# Fitting a nanobody to a hemerythrin-like domain

How does a binder cover an oily patch with charged residues at its edge? On this hemerythrin-like domain-containing protein from Actinomycetes, the helices present hydrophobic W10, L14 and L60 alongside acidic E13 and E56, while the C-terminal tail adds M132, P136 and V139. A nanobody must bury the first kind of surface without cutting the charges off from water.

Target sequence: MTEGQRIVAWGDELIKLHDGFRRDLAGLRSSRAGAMDLRTHCLTFCDALHAHHEGEDNALFPHLGTEHPELAETLSRLRSEHRVVARLMERIRQLLDHDGTAIGEELDRLATELEAHLDYEEEQLVPILNKMLTLPEEV

Starting nanobody: QVQLVESGGGLVQAGGSLRLSCAASGSLSSALAVGWYRQAPGKQRELVAAILGGMGIYYADSVKGRFTLSRDNAKNTVYLQMNSLKPEDTAVYYCNVQSGKSYWGQGTQVTVSS

Predicted structure:
């Protein structure tokens, strides 16, 4: 009956976060709201996605690579996909700084790349993340 | 080596609020995980809320909807906003950072009177 350590289902938490990105990007792609609202929402979305990938690249993936050496190729592919997504987001930022023409096309390209990336990451990592123990302690 | 200093604890009536702060001596942006644990007398330390690198925020079921974890990377500080406090929230609250090693602060006492 001892529940001395709670396991956080970090894979489920990843899916929740990713579903948020899927939902937000879908909202950006639909026709609505004026240009000011679109700019603010696009930049907010891009900042959040960048921060998510930065946390993965700088902290989570190095940890997983150490604990699961068999993931080396998977993690390399995921980092490469992050770079593709980053380039698309940079292009979107540039279009927003000018007049925003063709931003819908770039959002569609981002959606294609991001959805494939999120699906692959979830397929490969969620089972592993759901087995991660709660953070270790030394008390 | 990362040093962590918690503050913001105290005595509060049930239903009240407190905001805990944890100031870190180093960058939190590359930490694998940042969060708060608590330990009541005679009980095991339990996870309250945490961020794993790049992830959203996990909350224990007992605090979900009442507590909010946030961080300010520019100040290397993590916050726990605790609302609608209950006597069962009484504990010493510890900040934890996992960055290669696990680092703990000294703790800050939270006491919720009925």
């Amino acid at each position: 009956m001892t529940e001395g350590q709670r396991i956080v289902a970090w894979g489920d938490e990843l899916i929740k976060l990713h579903d948020g990105f899927r939902r937000d990007l879908a909202g950006l792609r639909s026709s609505r709201a004026g240009a000011m609202d679109l700019r603010t929402h696009c930049l907010t979305f891009c900042d959040a996605l960048h921060a998510h990938h930065e946390g993965e690249d700088n902290a989570l993936f190095p940890h997983l690579g150490t604990e699961h050496p068999e993931l080396a190729e998977t993690l390399s592919r995921l980092r490469s996909e992050h770079r593709v997504v980053a380039r698309l987001m940079e292009r979107i930022r540039q279009l927003l700084d000018h007049d925003g023409t063709a931003i819908g096309e770039e959002l569609d390209r981002l959606a294609t790349e991001l959805e494939a990336h999120l699906d692959y990451e979830e397929e490969q990592l969620v089972p592993i993340l759901n087995k991660m123990l709660t953070l270790p302690e030394e008390v | 080596q990362v040093q962590l200093v918690e503050s913001g604890g105290g005595l509060v009536q049930a239903g009240g609020s407190l905001r805990l702060s944890c100031a870190a001596s180093g960058s939190l942006s590359s930490a694998l995980a940042v969060g708060w644990y608590r330990q009541a007398p005679g009980k095991q330390r339990e996870l309250v809320a945490a961020i794993l690198g790049g992830m959203g925020i996990y909350y224990a079921d007992s605090v979900k909807g009442r507590f909010t974890l946030s961080r300010d990377n520019a100040k290397n500080t993590v916050y726990l906003q605790m609302n609608s406090l209950k006597p069962e929230d009484t504990a010493v609250y510890y900040c934890n950072v996992q960055s290669g090693k696990s680092y703990w602060g000294q703790g800050t006492q939270v006491t919720v009177s009925s």

Numbering is sequential along each chain, with no antibody scheme applied. Every structure and binding effect here is computed rather than measured. Each trial modifies the baseline, meaning the best design so far.

## CDR2 and the helical face

As long as G53A is included, the binder is predicted to outbind the starting design. This CDR2 glycine only grazes the target's G55, E56, A59 and L60, whereas alanine settles against G55. A helical glycine leaves a shallow hollow, which the added methyl plausibly fills. G53A enters the baseline.

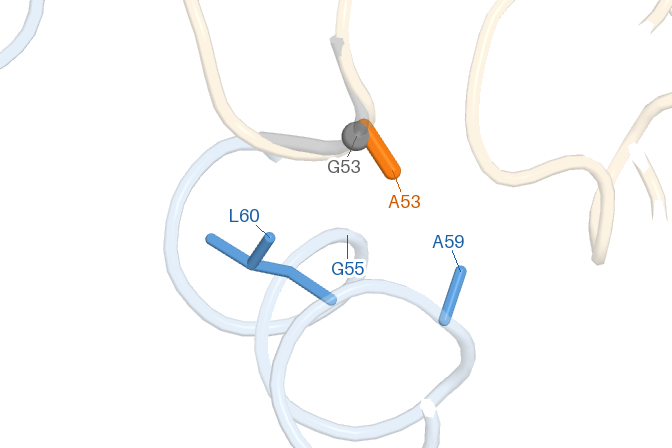
G53A near the target's G55, A59 and L60, with the old side chain gray, the new one orange and target residues blue. The close-ups each come from a single predicted structure, whose polar contacts are dashed; the text counts only contacts that most of the models share.

Relative to the baseline, L52R/G54T/Y58G is predicted to bind far worse. The binder's L52 lies against the target's W10, L60 and M132; arginine trades all three for a salt bridge to E13. T54 keeps the backbone hydrogen bond to the target's H52, but G58 loses tyrosine's hold on R6, V8 and W10, and the pose shifts. The ion pair seems poor payment for so much hydrophobic contact.

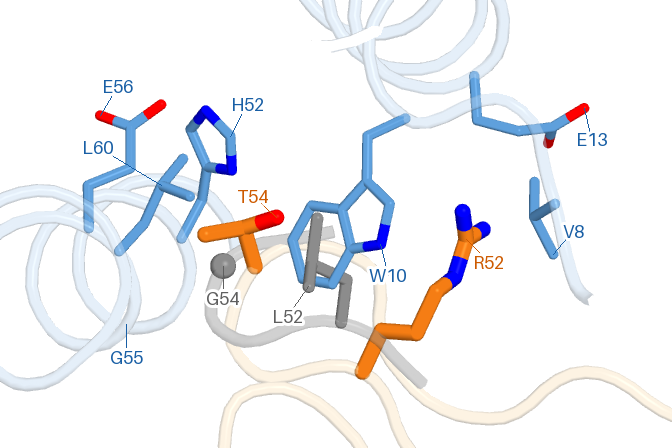
G54T and L52R with the target's W10, E13, H52 and L60.

One would expect the S30R/G54S variant to bind more weakly than the baseline. R30, in CDR1, only brushes the target. S54 keeps the backbone hydrogen bond and presses against the target's H52 and G55, but the binder's L52 loses L60 and its A53 loses G55. Serine may crowd the loop, although its effect is not isolated.

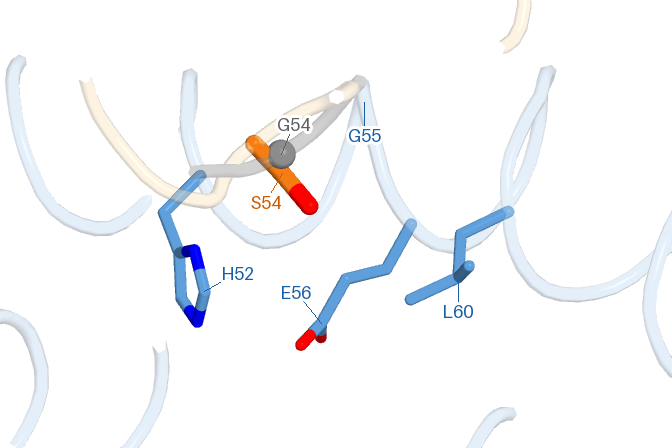
G54S beside the target's H52, G55, E56 and L60.

With I51V included, the binder is predicted to track the baseline closely. Either CDR2 side chain merely skims the target's W10, so trimming a carbon appears to matter little. The baseline keeps isoleucine.

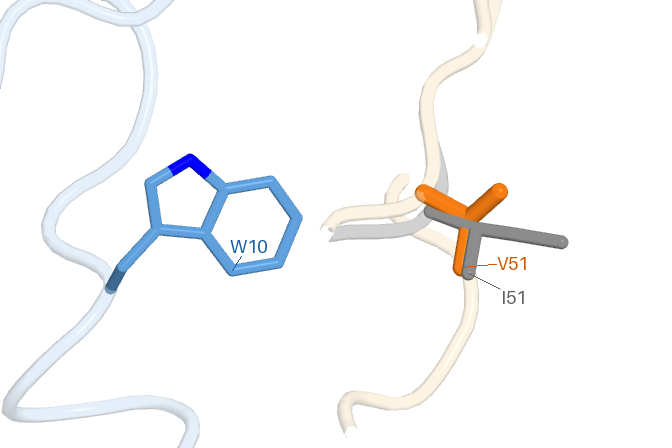
I51V and the target's W10.

## The surfaces around W10 and L60

Relative to the baseline, L32T/Y58S/Q98S is predicted to bind worse. CDR1's L32 spans the target's L60, H63 and M132, while the shorter, more polar threonine reaches only H63. S58 still meets V8 and W10 but drops the hydrogen bond to R6. In CDR3, S98 gives up a faint touch on the tail, and framework Y37 loses P136. Any of these losses could contribute.

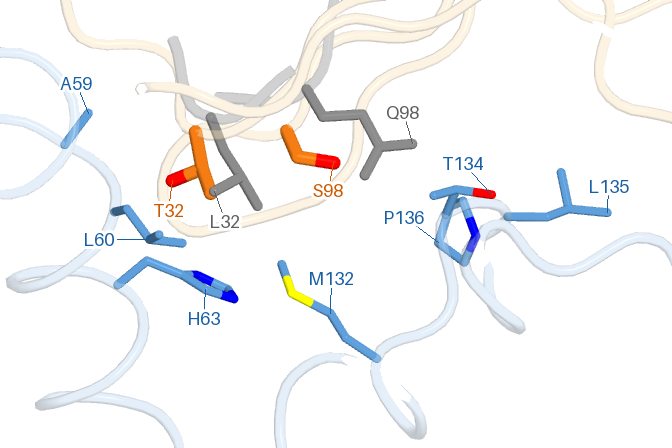
L32T and Q98S with the target's L60, H63, M132 and P136.

One would expect Y58M to bind more weakly than the baseline. Methionine keeps tyrosine's contacts with the target's V8 and W10 and adds E13, but no longer hydrogen-bonds to R6. Its flexible chain may fit this spot less well than the ring does.

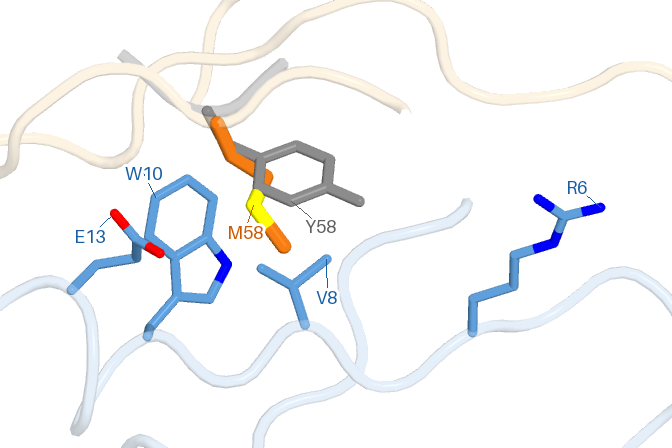
Y58M among the target's R6, V8, W10 and E13.

With S30F/Y58S included, the binder is predicted to stay level with the baseline, which is retained. Phenylalanine turns a glancing touch on the target's A59 into packing on its N58, while S58 keeps V8 and W10 without the R6 bond. Either the two effects cancel or neither matters much.

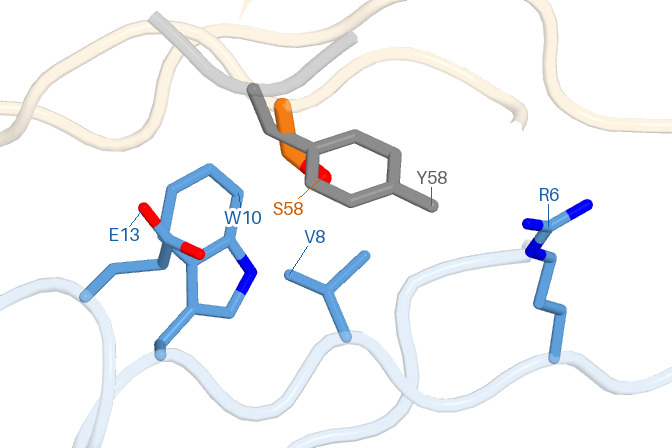
Y58S with the target's R6, V8, W10 and E13.

Relative to the baseline, L52I/Y58L is expected to bind far worse. Isoleucine keeps the target's W10 but loses L60 and M132, and L58 holds only V8. The binder's L32 picks up W10, while its A53 comes off G55. Both new side chains are hydrophobic, which suggests that shape matters too: isoleucine branches closer to the backbone than leucine does.

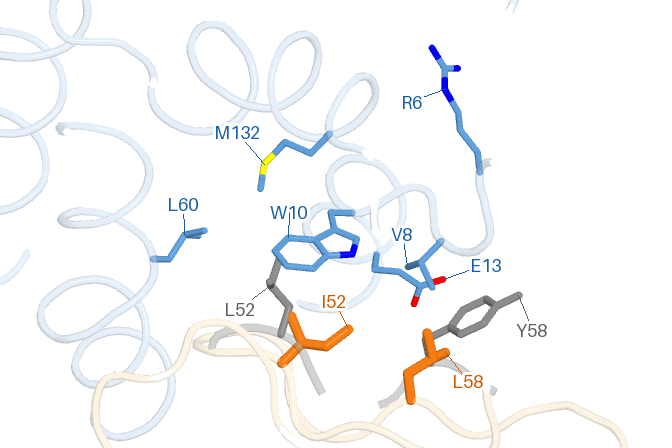
Y58L and L52I with the target's V8, W10, L60 and M132.

## The tail and the E13 edge

One would expect S30G/S102R to bind about as tightly as the baseline. G30, like serine, just grazes the target's A59. In CDR3, arginine goes beyond serine's light touch, resting on the target's P136 and hydrogen-bonding to the backbone of L133 and T134. Framework Y37 loses P136, however, perhaps offsetting the gain. Neither replacement is kept.

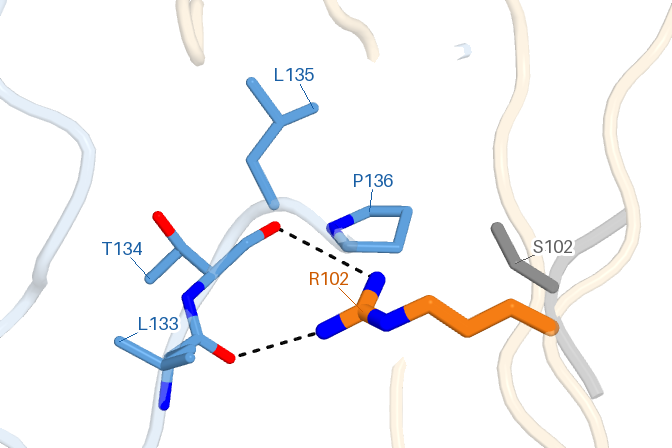
S102R along the target's L133, T134, L135 and P136.

As long as M55V/Y58V is included, the binder is predicted to outbind the baseline. V55 keeps methionine's contacts with the target's W10 and L14, V58 keeps V8 and W10, and both add E13. The R6 hydrogen bond is gone, so it seems dispensable. Compact valines may sit more snugly around W10, but methionine at binder position 58 also reached E13, so that contact is no sufficient explanation. The pair is carried forward, with the credit shared.

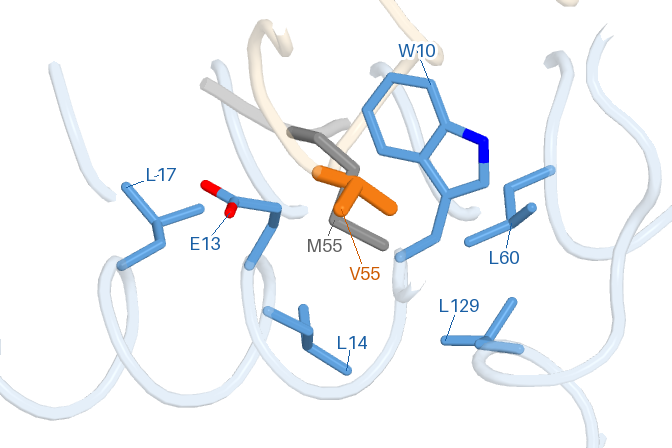
M55V facing the target's W10, E13, L14 and L17.

## Where the loops meet A59 and H52

Relative to the new baseline, L32D/V58P/Y59H is predicted to bind far worse. Previously the binder's L32 lay on the target's L60 and H63, its V58 on V8, W10 and E13, and its Y59 barely reached R6. The variant's placement is too uncertain to read contacts from. A charge facing hydrophobic surface and a proline constraining the backbone are both plausible causes.

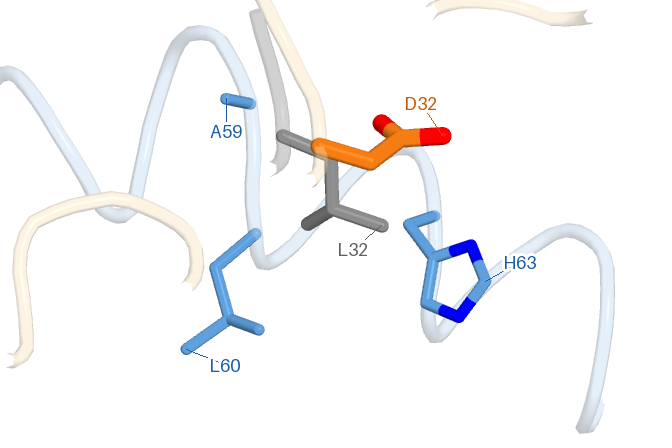
L32D laid onto the earlier design's pose, with the target's A59, L60 and H63.

One would expect A53L/Y59Q to bind far more weakly than the baseline. Alanine here lightly touches the target's G55, A59 and L60. Leucine leans on A59, and the binder's L52 loses L60, as though the extra bulk props the loop up. Q59 gives up only a marginal contact with R6.

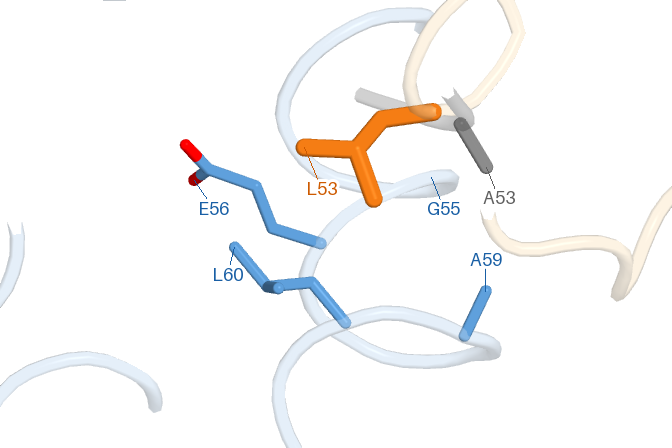
A53L beside the target's G55, E56, A59 and L60.

With A53H/Y59W included, the binder is predicted to underperform the baseline by a wide margin. Histidine presses on the target's G55 and A59, W59 finds no lasting partner, and the binder's L52 again loses L60. The repetition suggests little room at binder position 53, although both trials also replace Y59.

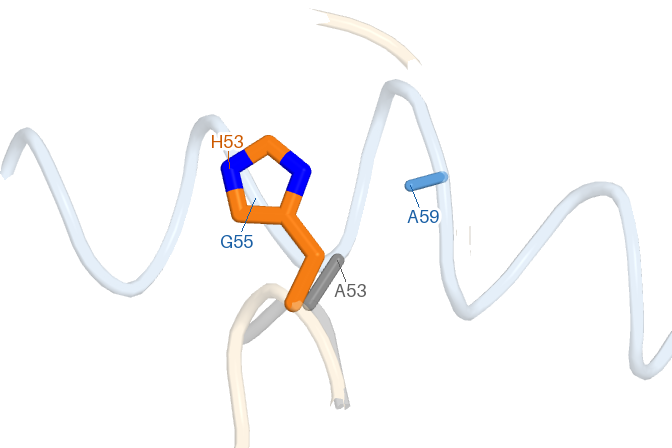
A53H with the target's G55 and A59.

Relative to the baseline, G56D is expected to bind worse. This CDR2 glycine hardly meets the target's W10, whereas aspartate contacts L17 and hydrogen-bonds to H52. The pose shifts: the binder gains contacts with M132, W10 and I7, but its Y37 loses T134 and L135, and its L52 loses L60. The rearrangement appears to cost more than the new bond returns.

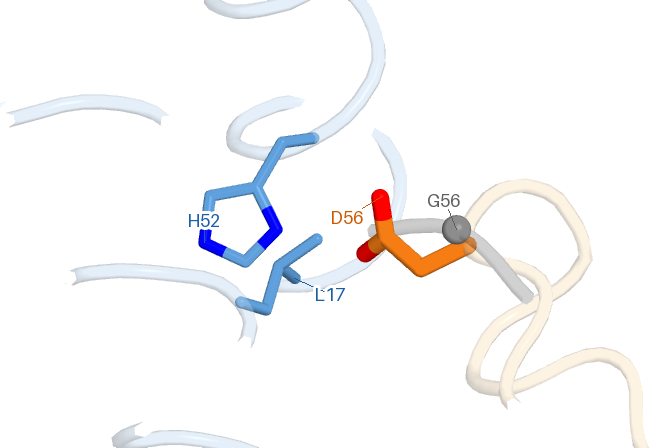
G56D with the target's L17 and H52, the old binder laid onto the new pose.

## CDR1 and CDR3 at the rim

One would expect S29K to bind about as tightly as the baseline. This CDR1 serine has no stable contact, and lysine only brushes the target's N58, probably staying mostly in water. Serine stays.

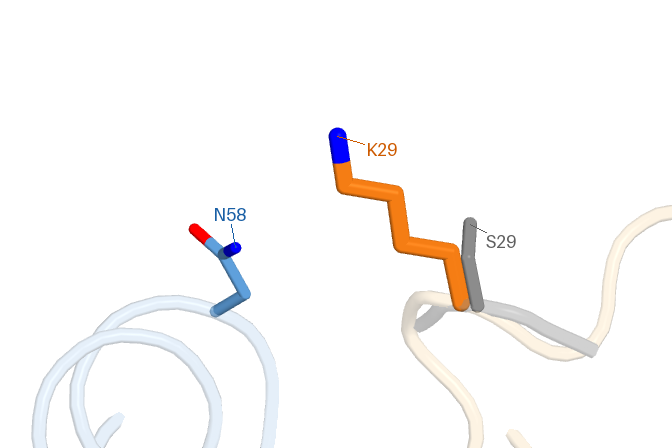
S29K near the target's N58.

As long as S30N/A33L/S102N is included, the binder is predicted to outbind the baseline. N30 grazes the target's N58 as well as A59, L33 lightly touches W10 and T134 where alanine had no steady contact, and N102 gives up serine's packing on P136. The binder's L32 regains M132, perhaps because CDR1 sits better, but these modest changes do not clearly explain the gain. All three are kept.

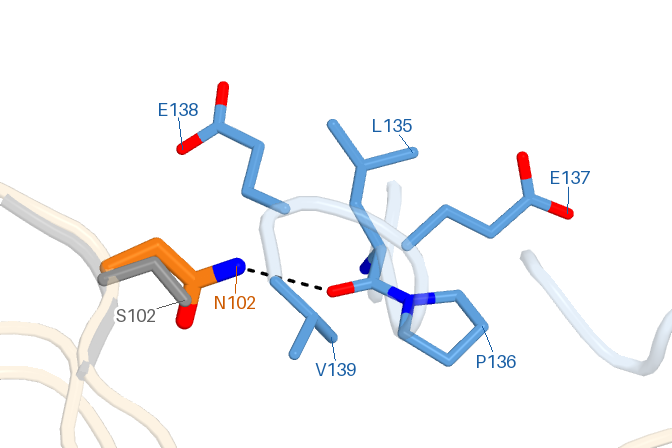
S102N alongside the target's L135, P136, E137 and V139.

## What the target wants

The best design combines S30N/A33L/G53A/M55V/Y58V/S102N. It is predicted to bind far better than the start, with a confidently modelled interface.

Final nanobody: QVQLVESGGGLVQAGGSLRLSCAASGSLSNALLVGWYRQAPGKQRELVAAILAGVGIVYADSVKGRFTLSRDNAKNTVYLQMNSLKPEDTAVYYCNVQSGKNYWGQGTQVTVSS

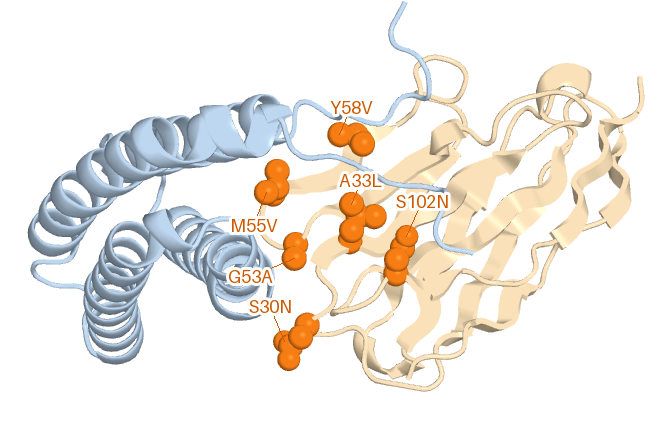
The final complex, with the target pale blue, the binder pale orange and side chains that differ from the start as orange spheres.

The predictions favor a closely fitted hydrophobic center. The binder's L52 bridges the target's W10, L60 and M132, while its L32 covers L60, H63 and M132. Around them, the favored binder residues are small: alanine at 53 against the target's G55, glycine at 54 with its backbone bonded to the target's H52, glycine at 56, and paired valines at 55 and 58 on W10 and E13. Framework residues complete the interface, with A50 on W10 and Y37, R45 and W104 along the tail at P136 and V139.

Binder positions 29, 30, 51 and 102 appear more tolerant. The predictions argue against replacing either central leucine, adding bulk at 53 or 54, or gaining a polar bond at the expense of the binder's L52 contact with the target's L60.